A nanobody against a Jiangella DUF397 domain-containing protein

Target sequence: MSGQRTPDACPVKWCDETPADHFGRHRQYVGEVQFDGRQPVTSIHVGLEAPQDAARPVLVVTVAAARPSRYQAAELSWEQADELAAMLTGAGKRWRA

Starting nanobody: DVQLVESGGGLVQAGGSLRVSCAASGRISSIQAMGWFRQAPGKEREFVAAILLDFGVTYYADSVKGRFTISRDSAKNTVYLQMNSLKPEDTAVYYCAADTGRYHDFESMANELEYWGQGTQVTVSS

Folding the sequences together gives this model.
């Protein structure tokens, strides 16, 4: 059992939610890309999620947009995450600059 | 099997502030987003604000942007709407709603939200 490191810390080590009871779901913020408003998409977020009783997190990618306000999220397997990362890195190496 | 209970409504003078709350219970782990909608007499229910619980991304209707702030208190499974610089036009019943899907368009798909609270009255006097 993860110890209580602070009064507010989640006992699940990879979870970065504070306080610990966070709408019944463990979460970790991985990162985001912000957009400058020239298109409806406002941000793309990457994070980890698990229900409180789940042993392993899933990776979630969320696209947020405005006009109208909306979002779409996708859960990725680790294999799908590796594929996406490879495509992005590969395109960048080929065409960047 | 998600229950939403609003509180904090009341009467306030124009220019004043008020905070309404929405407490969630039941199968709360299924909730992806929570939001506020309002309905004035004789008008359609309109989107006010929403927050994604995963990362705290917020959305606001243009009519309230800069004056209203949505936030979450994960320790209490509660979402707040802080309403500042209130105008008589903000008078309405304010409803909390929850989305359990992976997609939502808050402005065009309000009727498709599955979980709603009973509403709390906010009245702004001149």
């Amino acid at each position: 059992m993860s110890g209580q490191r602070t009064p507010d810390a989640c006992p699940v080590k990879w979870c970065d939610e504070t306080p610990a009871d966070h709408f019944g779901r463990h979460r970790q913020y991985v990162g985001e890309v912000q957009f400058d408003g020239r298109q409806p998409v406002t941000s793309i977020h990457v994070g980890l999620e698990a229900p409180q009783d789940a042993a392993r997190p899933v990776l979630v990618v969320t696209v947020a947009a405005a006009r109208p306000s909306r979002y779409q999220a996708a859960e990725l397997s680790w294999e799908q995450a590796d594929e996406l990362a490879a495509m992005l890195t590969g395109a960048g190496k080929r065409w960047r600059a | 099997d998600v229950q939403l209970v609003e509180s904090g409504g009341g009467l306030v003078q124009a220019g004043g502030s008020l905070r309404v709350s929405c407490a969630a219970s039941g199968r709360i782990s299924s909730i992806q987003a929570m939001g506020w909608f309002r309905q004035a007499p004789g008008k359609e229910r309109e989107f006010v604000a929403a927050i994604l619980l995963d990362f705290g991304v917020t959305y606001y209707a243009d009519s309230v942007k800069g004056r209203f702030t949505i936030s979450r208190d994960s320790a209490k499974n509660t979402v707040y709407l802080q309403m500042n610089s209130l105008k008589p036009e903000d008078t309405a019943v304010y409803y909390c709603a929850a989305d359990t899907g992976r997609y939502h368009d808050f402005e065009s798909m309000a009727n498709e939200l599955e979980y709603w609270g009973q509403g709390t009255q906010v009245t702004v006097s001149s």

The starting design set CDR1 against target F23, G24 and R25, and CDR2 against the strands bearing target H45 and E49. CDR3 ran along target P68 to E75, making backbone hydrogen bonds. Numbering is sequential along each chain, without an antibody scheme. All structures and effects on binding here are a model's predictions, and none was measured.

The first variant was L53F+F55Q+V57L, in CDR2. L53 had touched target F23, F55 target H45 to G47, and V57 target H45. With these introduced, the nanobody became a weaker predicted binder. The model could not place it reliably, leaving no contacts to explain why.

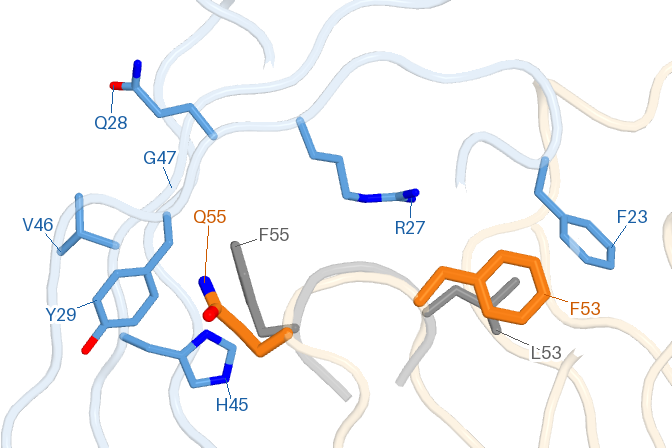
F55Q and L53F near target F23, R27 and H45, with old side chains gray, new ones orange and target residues blue. These views use one predicted model apiece and draw its polar contacts as dashes; the text goes by what most predictions agree on, which may be fewer bonds.

R102Y+H104M changed CDR3. R102 had formed salt bridges with target E49 and E75 while lying near positive R25, and H104 had rested on target Y71. The predicted outcome was a large improvement. Y102 hydrogen-bonded to target E75, M104 lay against Y71, and both kept their backbone bonds. Relief of repulsion from target R25 may have helped, though neither change was isolated. This became the best design so far.

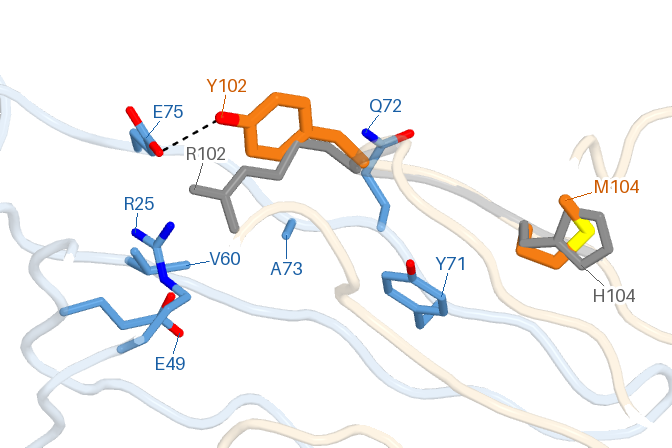
R102Y and H104M beside target R25, Y71, A73 and E75.

In I28T+Y103E, the old isoleucine had touched target F23, and the tyrosine target Y71 and Q72. The model expected diminished binding. T28 added a hydrogen bond to the target F23 backbone, but E103 lost Y71, as did the backbone of binder G101. Losing the aromatic cover on Y71 perhaps outweighed the new bond.

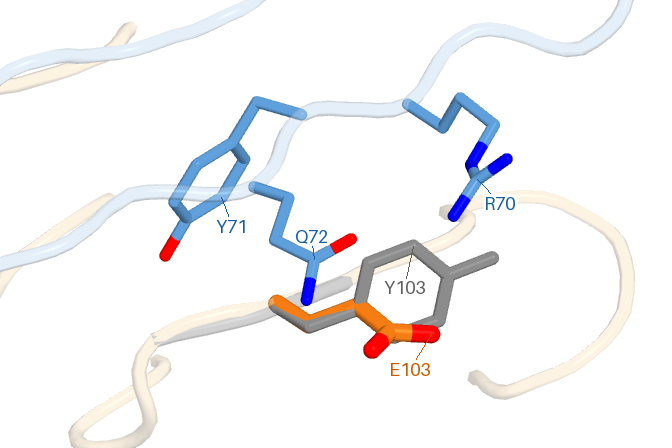
Y103E beside target R70, Y71 and Q72.

F55P+Y103E replaced that tyrosine along with F55, which now spread over target R27 to Y29, H45 and G47. Predicted affinity fell sharply relative to the best design so far. P55 reached only target H45, E103 only Q72, and binder D54 lost its hydrogen bond to H45. Giving up two aromatic surfaces at once was probably costly.

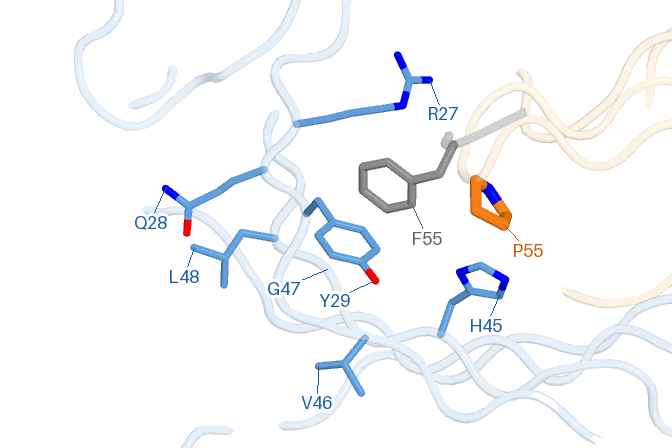
F55P near target R27, Y29 and H45.

D54Q+Y103K paired another substitution of Y103 with one of D54, which bonded to target H45 but sat near the like charge of E49. Once these were introduced, the modelled binding was weaker. Q54 hydrogen-bonded to target E49, while K103 lost Y71. Either charge at 103 had now lost that contact, suggesting that the ring mattered.

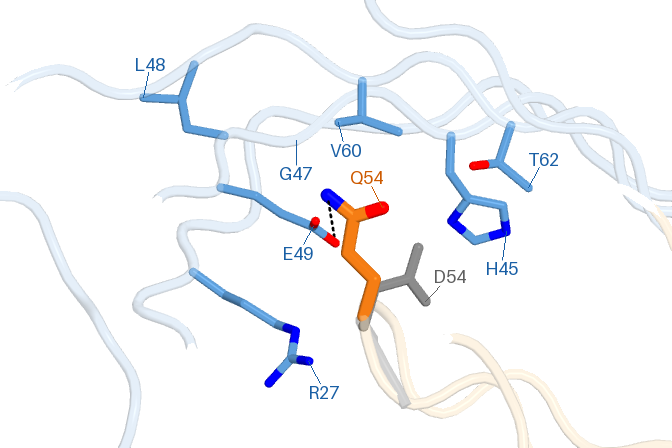
D54Q among target H45, E49 and V60.

D54G+Y103E altered the same two residues, the partners of target H45 and of Y71 and Q72. The computed outcome was a decline. G54 only grazed the target, and E103 again lost Y71. Any benefit from removing the charge at 54 may have been masked.

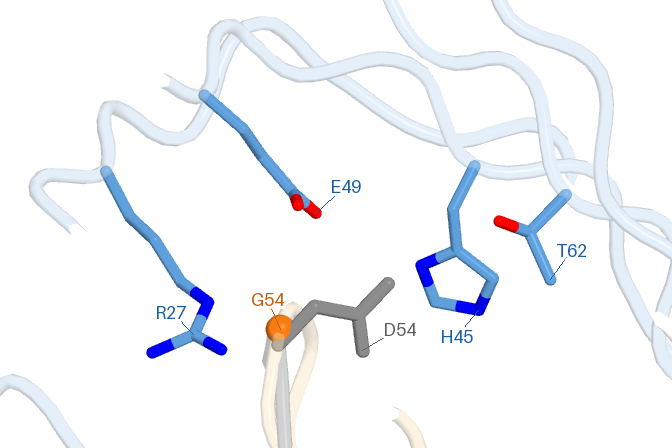
D54G near target R27, H45 and E49.

L52Y+G101A changed two neighbours of target Y71, which L52 met with its side chain and G101 with its backbone. The model expected greatly diminished binding. Y52 bonded to target T62 and A101 kept the backbone bond, but binder D54 shifted from target H45 toward R25 and R27. The added bulk may have displaced CDR2.

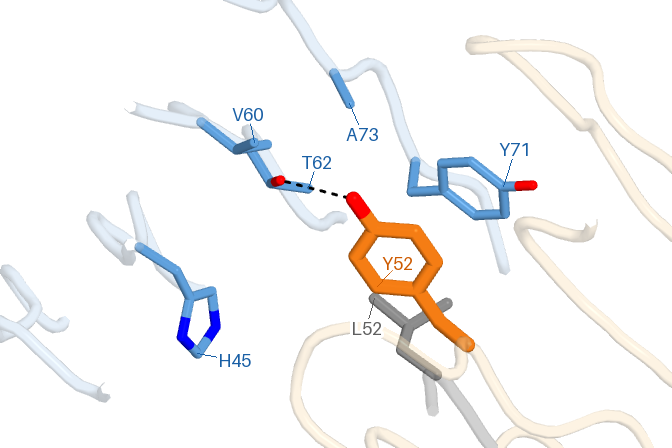
L52Y beside target T62 and Y71.

Y103E+F106L replaced two CDR3 rings flanking target Y71, with F106 also touching S69 and bonding to its backbone. Predicted affinity fell steeply. No dependable binding arrangement emerged, so the idea that these rings held the loop in place remained an inference.

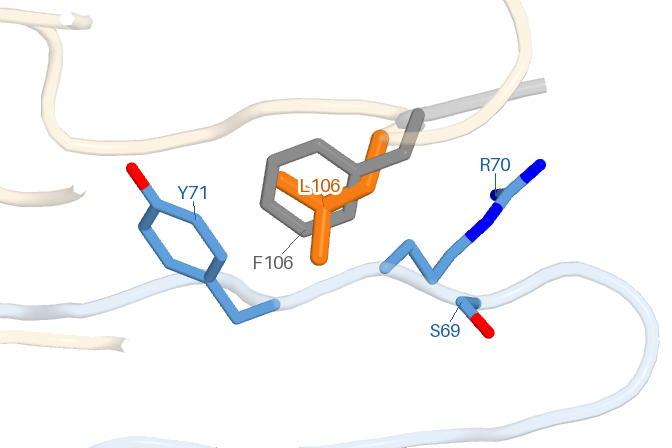
F106L beside target S69, R70 and Y71.

Q32L+L53F+D99N touched all three loops. Q32 had brushed target E49 and Y71, L53 had contacted target F23 and R27, and D99 had hydrogen-bonded to target Y71. The result was neither a tighter nor a weaker predicted binder. L32 reached target R25, F53 stayed on F23 and N99 kept its bond. Preserving the main contacts probably explained the tolerance. The changes were not kept.

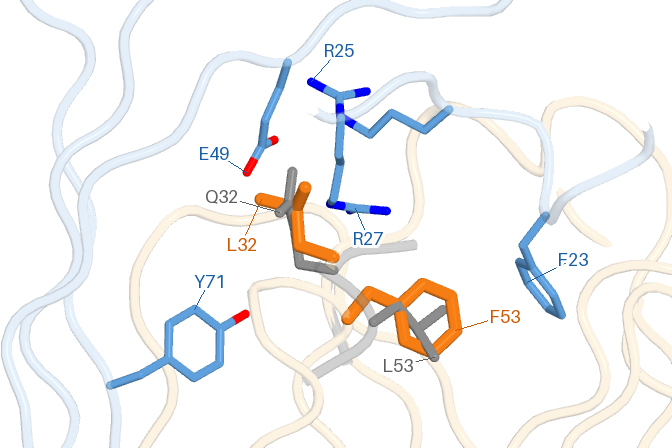
L53F and Q32L near target F23, R25 and Y71.

L53S+F106G replaced the leucine on target F23 and the phenylalanine on target S69 and Y71. The predicted outcome was a large decline. The model found no convincing placement, plausibly because two separate hydrophobic contacts had been stripped away.

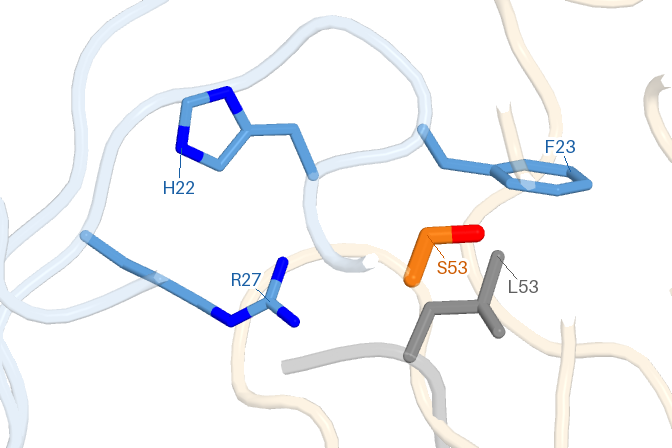
L53S near target H22, F23 and R27.

D54S+F55S+Y59F reworked CDR2. D54 and F55 had both met target H45, while Y59 had touched target S69 and bonded to the R70 backbone. Given these changes, the model expected improved binding. S54 made little contact, S55 retained target H45, and F59 lay against target A64, S69 and R70. Removing the acid near target E49 and burying a nonpolar ring may both have helped. Evidently F55's broad contact was dispensable in this combination, which became the best design so far.

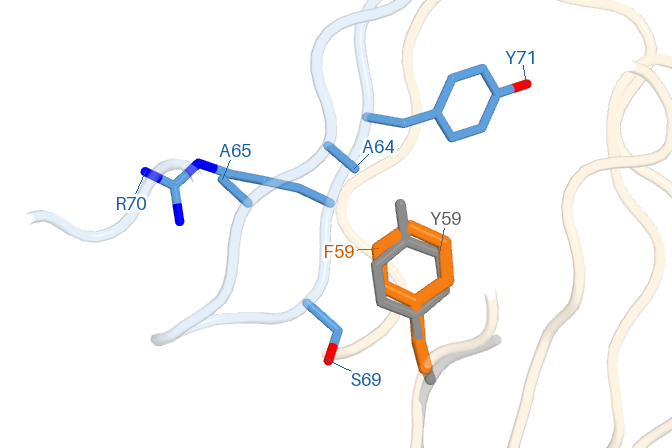
Y59F beside target A64, S69 and R70.

I28T+Q32R changed CDR1, where I28 touched target F23 and Q32 now touched target Y71. Predicted affinity rose. T28 and binder S29 both gained hydrogen bonds to the target F23 backbone, and R32 formed a salt bridge with target E75, despite lying near positive R25. These polar links probably helped, and they suggested that Y103E had caused the earlier decline with I28T. Both changes were carried forward.

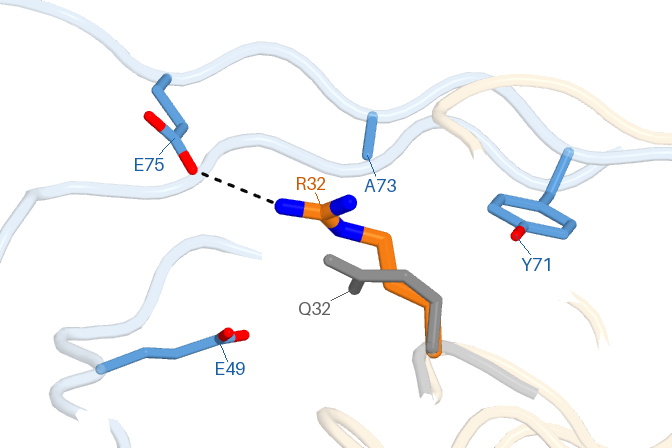
Q32R near target E49, Y71 and E75.

S55P+Y102R replaced the serine on target H45 and the tyrosine bonded to target E75. The nanobody became a weaker predicted binder. P55 still touched H45, and R102 made a salt bridge with E75. The contacts gave no clear cause, though a second arginine alongside binder R32, or a stiffer CDR2, could have been unfavorable.

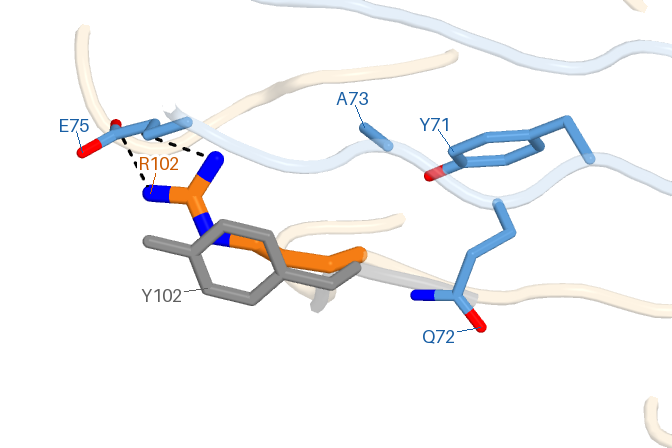
Y102R beside target Q72, A73 and E75.

L52R+L53F replaced the leucines on target Y71 and F23, respectively. The computed outcome was a severe decline. R52 bonded to target T62, but binder R32 left Y71 and binder T28 lost its bond to F23. Since L53F had been tolerated in one earlier combination, the long, charged residue at 52 was the likelier cause.

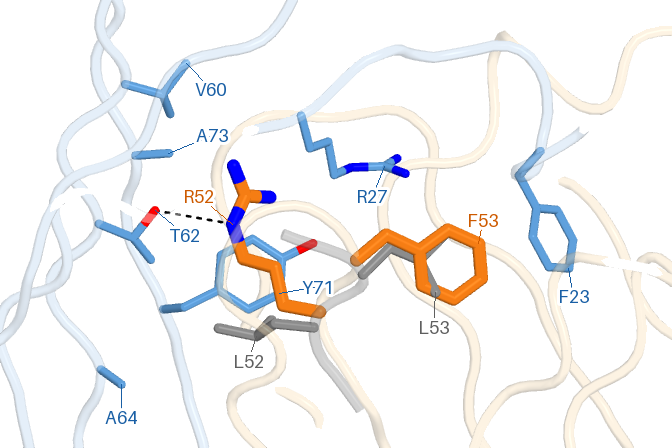
L52R and L53F near target F23, T62 and Y71.

In L52F+F59I, the leucine had rested on target Y71 and the phenylalanine on target A64, S69 and R70. The model expected much diminished binding. F52 reached target A64, I59 kept only S69, and binder R32 again left Y71. Crowding at 52 and poorer coverage at 59 could each have contributed.

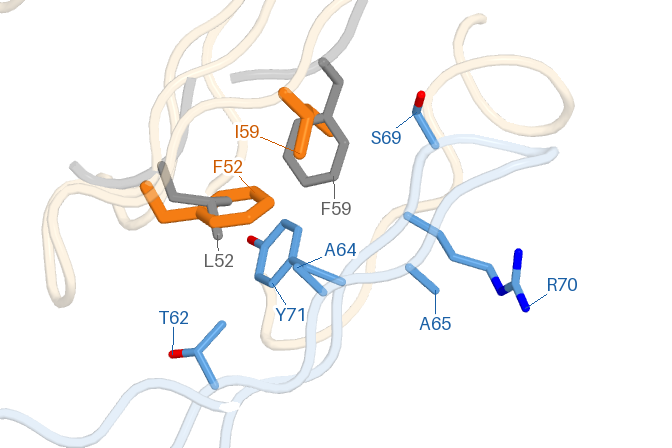
F59I and L52F near target A64, S69 and Y71.

T28S+Y102T+Y103S shortened the residues contacting target F23, target A73 and E75, and target Y71 and Q72, respectively. Predicted affinity fell. S28 scarcely reached F23, T102 kept only its backbone bonds, and S103 lost Y71. Backbone pairing apparently could not make up for the missing side-chain contacts.

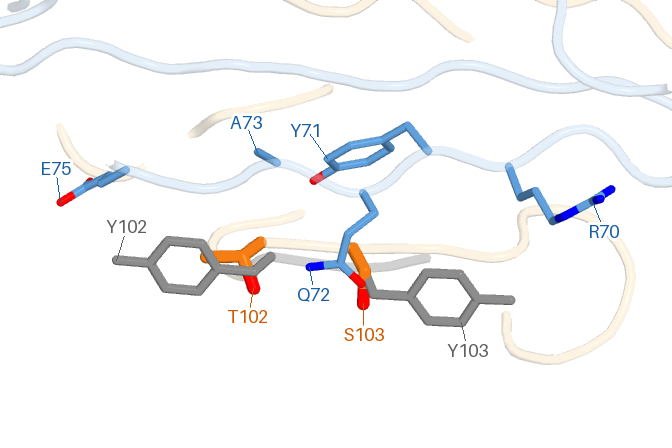
Y102T and Y103S beside target Y71, Q72 and E75.

S29G+L52F+D105V changed the serine on target F23 to R25, the leucine on target Y71 and the aspartate on target P68. The nanobody became a much weaker predicted binder. G29 lost target G24, V105 added R70 and F52 added T62, while binder R32 and A33 both lost Y71. Every enlargement at 52 had accompanied a large decline, suggesting limited room, although none was tested alone.

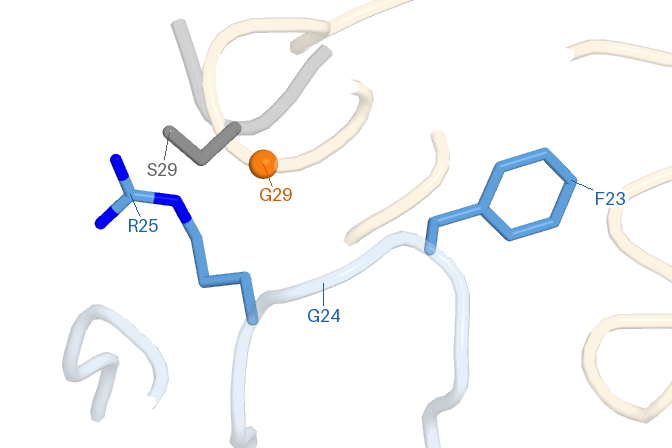
S29G beside target F23, G24 and R25.

In M34I+F59Q, the methionine had touched target F23 and the phenylalanine target A64, S69 and R70. The predicted outcome was a decline. I34 stayed on F23, while Q59 traded much of the ring's contact for hydrogen bonds to the target A65 and R70 backbones. Those bonds probably did not repay the lost nonpolar surface.

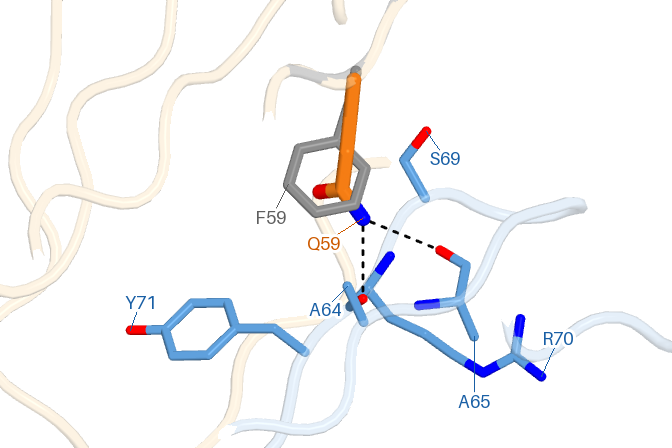
F59Q near target A65, S69 and R70.

The best design overall carried I28T+Q32R+D54S+F55S+Y59F+R102Y+H104M. It was predicted to bind far better than the start, and the model was confident of its interface.

Final nanobody: DVQLVESGGGLVQAGGSLRVSCAASGRTSSIRAMGWFRQAPGKEREFVAAILLSSGVTFYADSVKGRFTISRDSAKNTVYLQMNSLKPEDTAVYYCAADTGYYMDFESMANELEYWGQGTQVTVSS

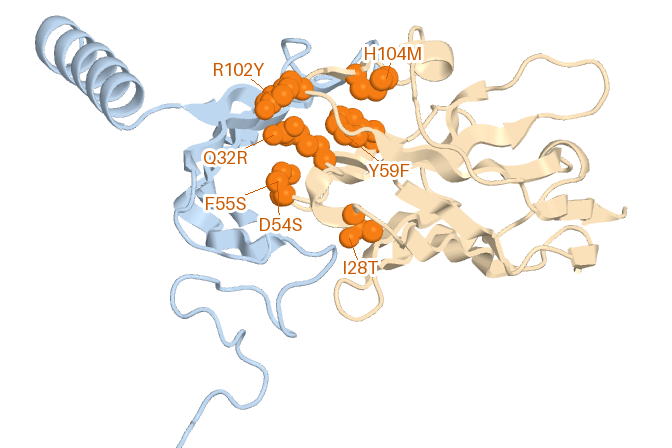
The whole final complex, with the target pale blue, the binder pale orange and side chains that differ from the start as orange spheres.

The predictions favor a binder that surrounds two target rings, Y71 and F23. Around Y71 they favor leucine at binder position 52, aromatics at 103 and 106, and a CDR3 backbone paired with target S69 to A73, as in the design carrying M104. At F23 they favor hydrophobic contact from binder 34 and 53, with T28 and S29 bonding to the target backbone. Target E75 appears well served by binder Y102 and R32, the A64 patch by F59, and the H45 and E49 region by small neutral serines at 54 and 55. The predictions argue against bulk at 52, charged or small residues at 103, and loss of the ring at 59, 102 or 106. Because the changes always came in groups, each of these preferences is an inference.